# Nanobody mutations against a 4-fold beta flower protein

The target is a bacterial protein containing a 4-fold beta flower domain, and this sequence may cover just one domain of it.

Target: MEISLFNKSGKPVAYIAADGKTIYLWDGRPVAYVSEDKVYDWNGRQLGWFNNGTIFDIYGLRSGFIRSKSPIATEMEPLKPQKHLKPAKGERQSQVLKPVLCYGYSSKNLEDLLEAGGQR

Starting nanobody: DVQLVESGGGLVQAGGSLRVSCAASGREDGRAVMGWFRQAPGKEREFVAAILWSFDITYYADSVKGRFTISRDSAKNTVYLQMNSLKPEDTAVYYCAAQSRIYSPDAMEEKNVDYWGQGTQVTVSS

The site combines the target's strand residues I3, S4, I16, V34 and F50, helix residue R67, and loop residues including M1, A18 to K21, E36, I66 and E77. Numbering runs sequentially along each chain rather than following an antibody scheme.

All structures and binding effects here are predicted by computation, not measured. Each round mutates the nanobody's binding loops (CDRs) and is compared with the parent, the best design so far. The starting nanobody has no reliably modelled pose.

## Around CDR2

Round 1: what do F55→R in CDR2 and P105→L in CDR3 do?

Prediction: the pair is harmful. An aromatic ring gives way to a positive charge and CDR3 loses a rigid proline, but neither design docks reliably, so contacts offer no explanation.

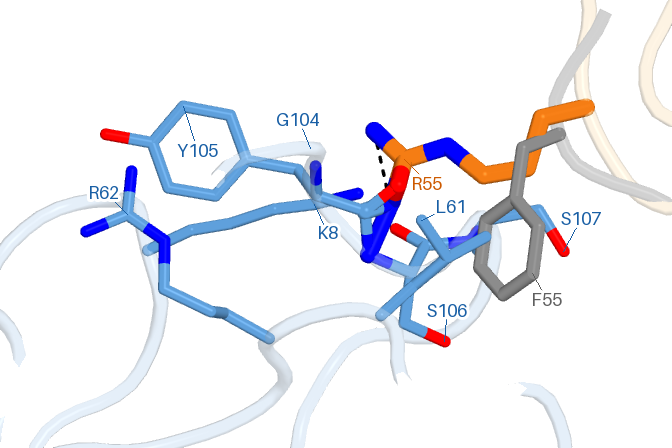
F55→R near target L61, R62 and Y105, with the old binder laid onto the new pose; close-ups show old side chains gray, new ones orange and target residues blue. Only one of the repeated predictions is pictured each time, with dashes for its possible hydrogen bonds; the description keeps to bonds found in a majority of the models.

Round 2: how does A32→I in CDR1 fare with F55→P?

Prediction: binding is reduced. Isoleucine adds bulk and proline restricts the CDR2 backbone, though the pose is too uncertain to blame either.

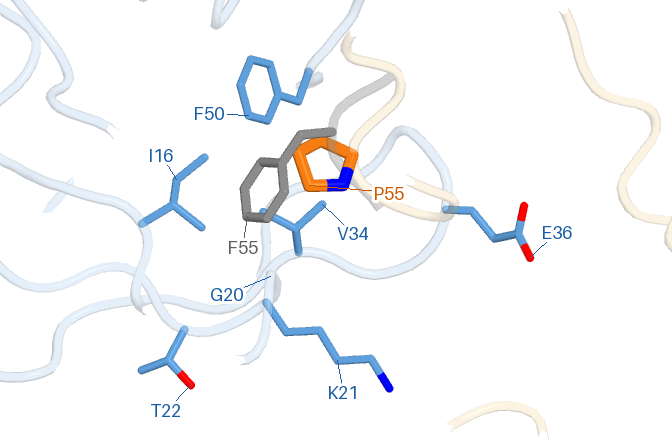
F55→P with target I16, V34 and F50.

Round 3: what about S54→P, F55→P and I57→A, all in CDR2?

Prediction: affinity is lower. Adjacent prolines and a smaller residue 57 stiffen the loop and remove nonpolar surface, and the placement remains unresolved.

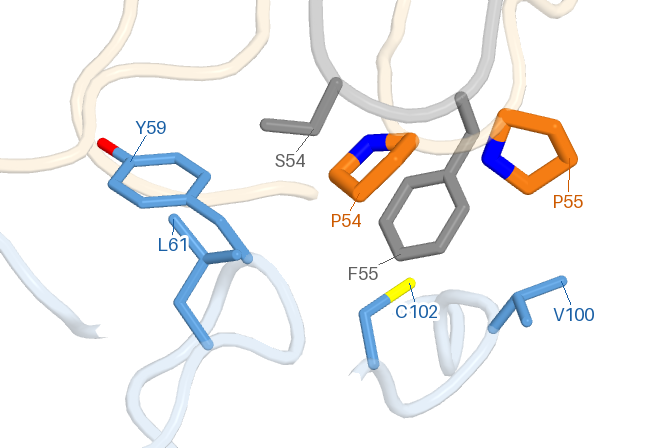
F55→P and S54→P near target Y59 and L61, with the old binder laid onto the new pose.

Round 4: what follows from F55→I and I57→W?

Prediction: these mutations are harmful. Both positions stay hydrophobic while the aromatic bulk moves along CDR2, but no dependable pose shows why that matters.

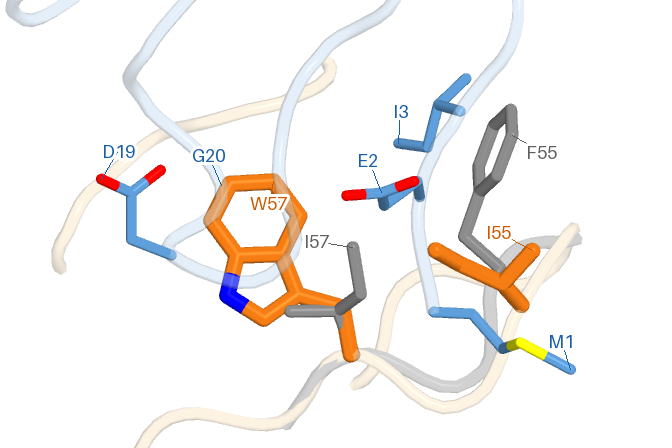
F55→I and I57→W near target M1, I3 and D19, with the old binder laid onto the new pose.

## Across the binding loops

Round 5: what happens with D29→S in CDR1 and Y103→Q in CDR3?

Prediction: binding is essentially unchanged. Where the parent has no defined contacts, S29 grazes target K21 and Q103 brushes target M1, probably too lightly to count. The parent stays.

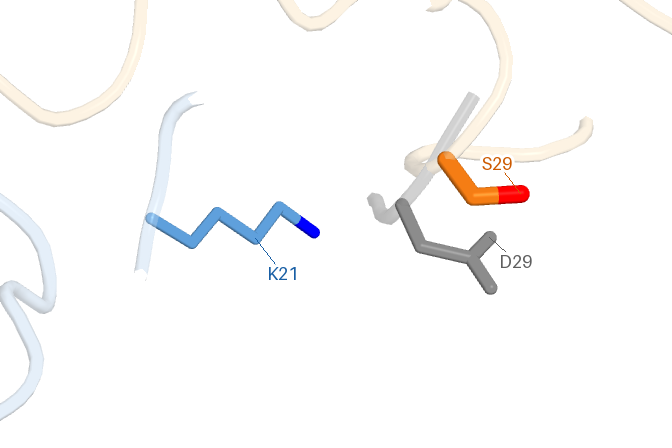
D29→S with target K21.

Round 6: how do E28→G in CDR1 and S104→L in CDR3 compare with the parent?

Prediction: affinity is lower. CDR1 trades a charge for flexibility and CDR3 gains a hydrophobic side chain, with no trustworthy pose to reveal the cause.

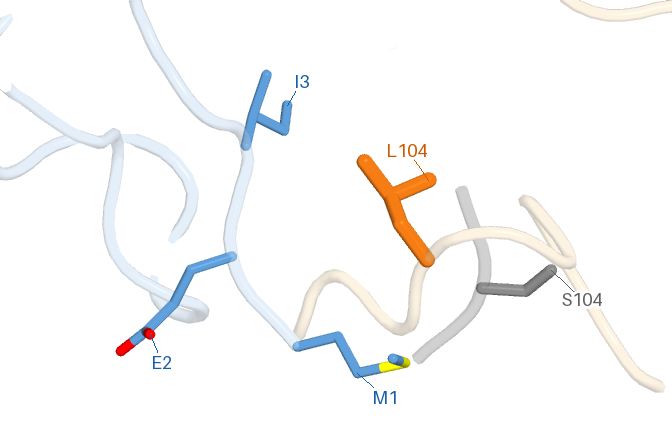
S104→L with target M1, E2 and I3.

Round 7: what is the effect of D56→H in CDR2 and S100→N in CDR3?

Prediction: the pair is harmless, but brings no gain. Both positions remain polar, the docking remains uncertain, and the parent is kept.

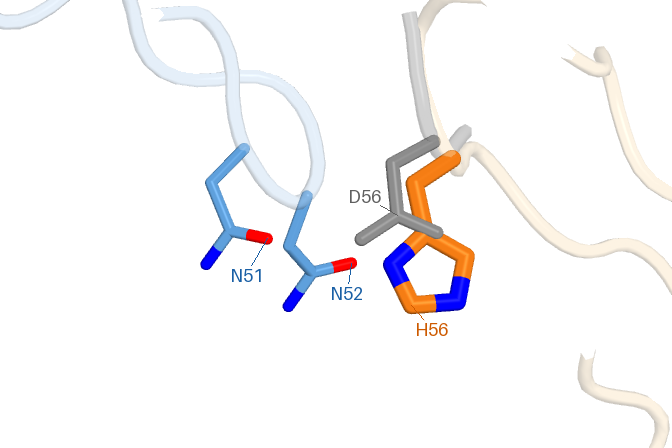
D56→H with target N51 and N52.

Round 8: what do F55→D and I57→G do to CDR2?

Prediction: binding is reduced. Replacing hydrophobic side chains with an acid and a glycine may leave less surface to bury, although no reliable pose supports that inference.

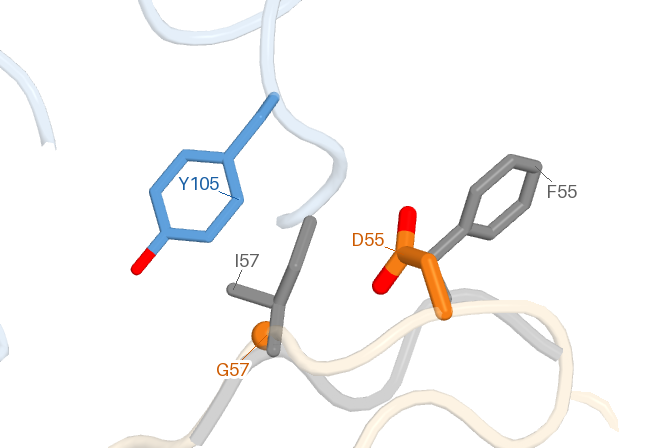
F55→D and I57→G near target Y105, with the old binder laid onto the new pose.

Round 9: how does A32→P in CDR1 fare with P105→T in CDR3?

Prediction: the pair is helpful, and this becomes the parent. A defined pose emerges, with P32 resting on target G20 and T105 against target M1 and I3. Proline may steady CDR1 while threonine lets CDR3 adjust and offers a methyl group to nonpolar neighbours. Their contributions cannot be separated.

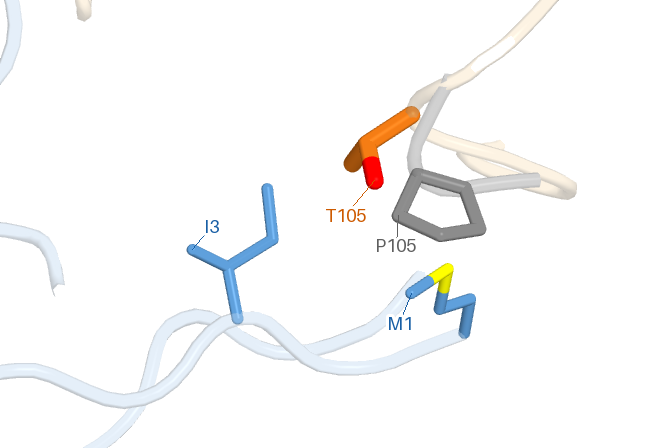
P105→T with target M1 and I3.

## The surface around target V34 and F50

Round 10: what happens with S54→Y and F55→L in CDR2, plus I102→V in CDR3?

Prediction: binding is improved, and all three are carried forward. The pose shifts. S54 lay against target V34 and hydrogen-bonded to the backbone of target E36, whereas Y54 covers target G20 and K21. A flat ring plausibly suits the exposed glycine and the lysine's aliphatic stem.

L55 keeps F55's hydrophobic partners, target I16, V34 and F50, but gives up G20 and backbone hydrogen bonds with N52 and G53. The smaller V102 retains backbone bonds to target M1 and A18 and still leans on A18, while leaving I3 and G20.

Elsewhere, P32 moves from target G20 to D19, I57 moves from target I66 to F50, and E28 loses its hydrogen bond to the target E36 backbone. Better overall seating may outweigh the lost bonds, but no single mutation can be credited.

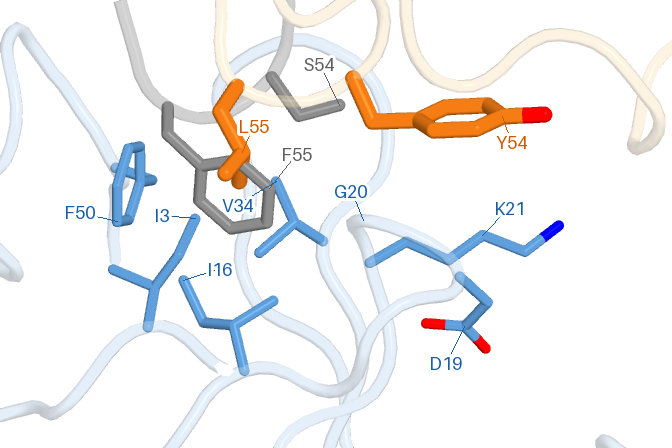
F55→L and S54→Y with target I16, G20, K21, V34 and F50.

Round 11: what about Y54→N and L55→I?

Prediction: affinity is much lower. N54 abandons target G20 and K21 for V34 and the E36 backbone, as serine had them. I55 meets the same partners as leucine, but I57 slips from target F50 to G53 and I66, and binder E28 approaches the like-charged target E36. Losing the ring, or branching closer to the backbone at 55, may unseat the loop.

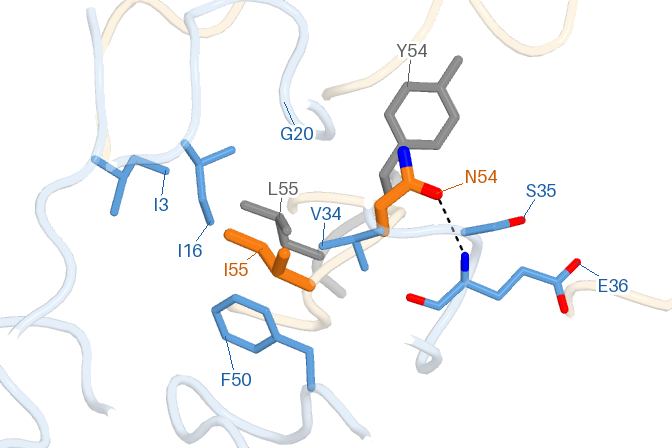
L55→I and Y54→N with target I16, V34, E36 and F50.

Round 12: what follows from P32→Q and L55→Q?

Prediction: the pair is very harmful. The parent holds P32 against target D19 and L55 against target I16, V34 and F50, while the variant has no dependable pose. A polar amide probably suits that hydrophobic patch poorly, and CDR1 also loses proline's rigidity.

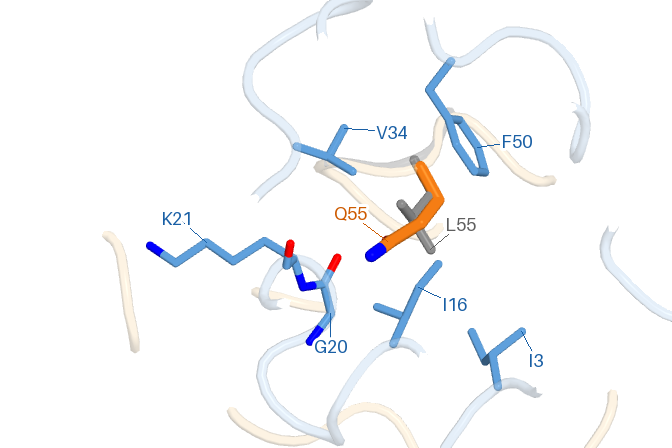
L55→Q with target I16, V34 and F50, the variant laid onto the earlier design's pose.

## CDR3 and the neighbouring loops

Round 13: what do S104→E and A107→E in CDR3 do?

Prediction: affinity is much higher, and both mutations join the parent. S104 only skimmed target M1. E104 forms a salt bridge with target R67, lies against I3 and R67, and hydrogen-bonds to the backbones of M1 and S4, the former through its own backbone. These gains appear to outweigh its closeness to the negative target E77.

V102 regains target I3 and G20 but loses its backbone bond to M1, and T105 leaves target I3. Residue 107 has no lasting target contact before or after, so E104 is the likelier cause, though it is not tested alone.

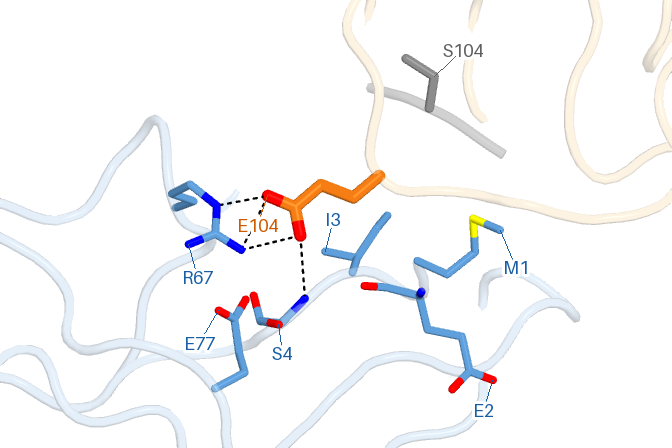
S104→E with target M1, I3, S4, R67 and E77, the old binder laid onto the new pose.

Round 14: how does P32→E in CDR1 fare with S100→L in CDR3?

Prediction: binding is sharply reduced. In the parent, P32 sits on target D19 and S100 just reaches target A18; the variant no longer docks reliably. Glutamate might repel D19, or leucine might crowd A18.

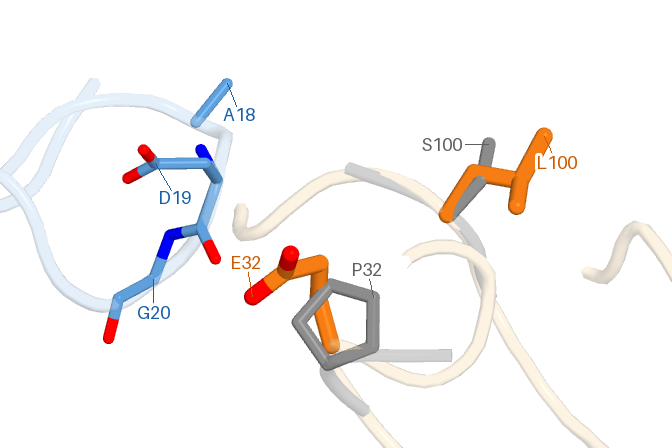
P32→E and S100→L with target A18, D19 and G20, the variant laid onto the earlier design's pose.

Round 15: what happens with Y54→F and I57→R in CDR2, plus R101→D in CDR3?

Prediction: the combination is very harmful. The parent sets Y54 on target G20 and K21, I57 on target F50 and R101 on target A18, but the variant's placement is unresolved. Losing a hydroxyl, putting a charge beside F50 or bringing an acid toward target D19 could each contribute.

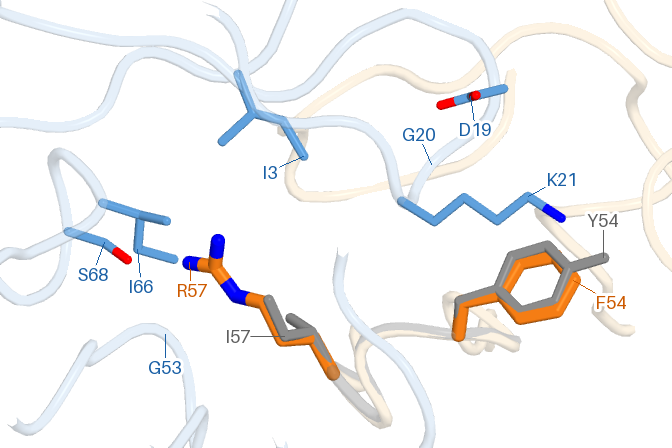
Y54→F and I57→R with target D19, G20, K21 and I66, the variant laid onto the earlier design's pose.

## What this target favors

The best design comes from round 13 and carries A32→P, S54→Y, F55→L, I102→V, S104→E, P105→T and A107→E. Its interface is modelled with confidence, and its predicted binding is far better than the starting nanobody's.

Final nanobody: DVQLVESGGGLVQAGGSLRVSCAASGREDGRPVMGWFRQAPGKEREFVAAILWYLDITYYADSVKGRFTISRDSAKNTVYLQMNSLKPEDTAVYYCAAQSRVYETDEMEEKNVDYWGQGTQVTVSS

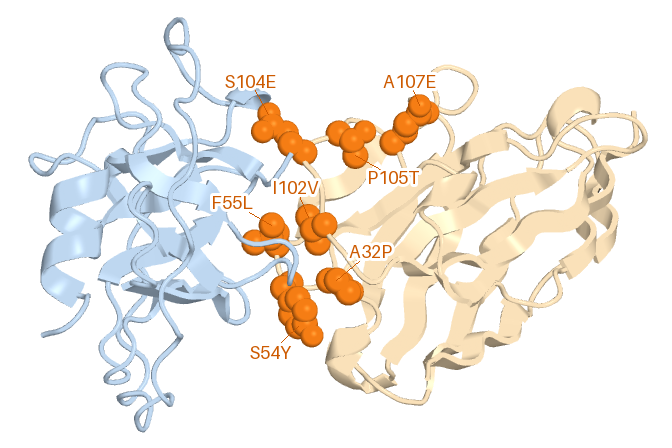
The final complex, with the target pale blue, the binder pale orange and side chains that differ from the start as orange spheres.

The predictions favor hydrophobic residues in CDR2, with leucine at 55 against target I16, V34 and F50, and isoleucine at 57 against F50. Along the target's A18 to K21 loop, they favor tyrosine at 54, proline at 32 and the retained arginine at 101. In CDR3, a compact valine at 102 fits target I3, A18 and G20, while glutamate at 104 reaches target R67 and the backbone near the N-terminus.

They disfavor polar or charged residues at 55 and 57, a small polar replacement for Y54, and glutamine or glutamate in place of P32. Hydrophobicity alone may not suffice at 55, since both variants with isoleucine there have lower predicted affinity. Because every round combines mutations, each preference remains an inference.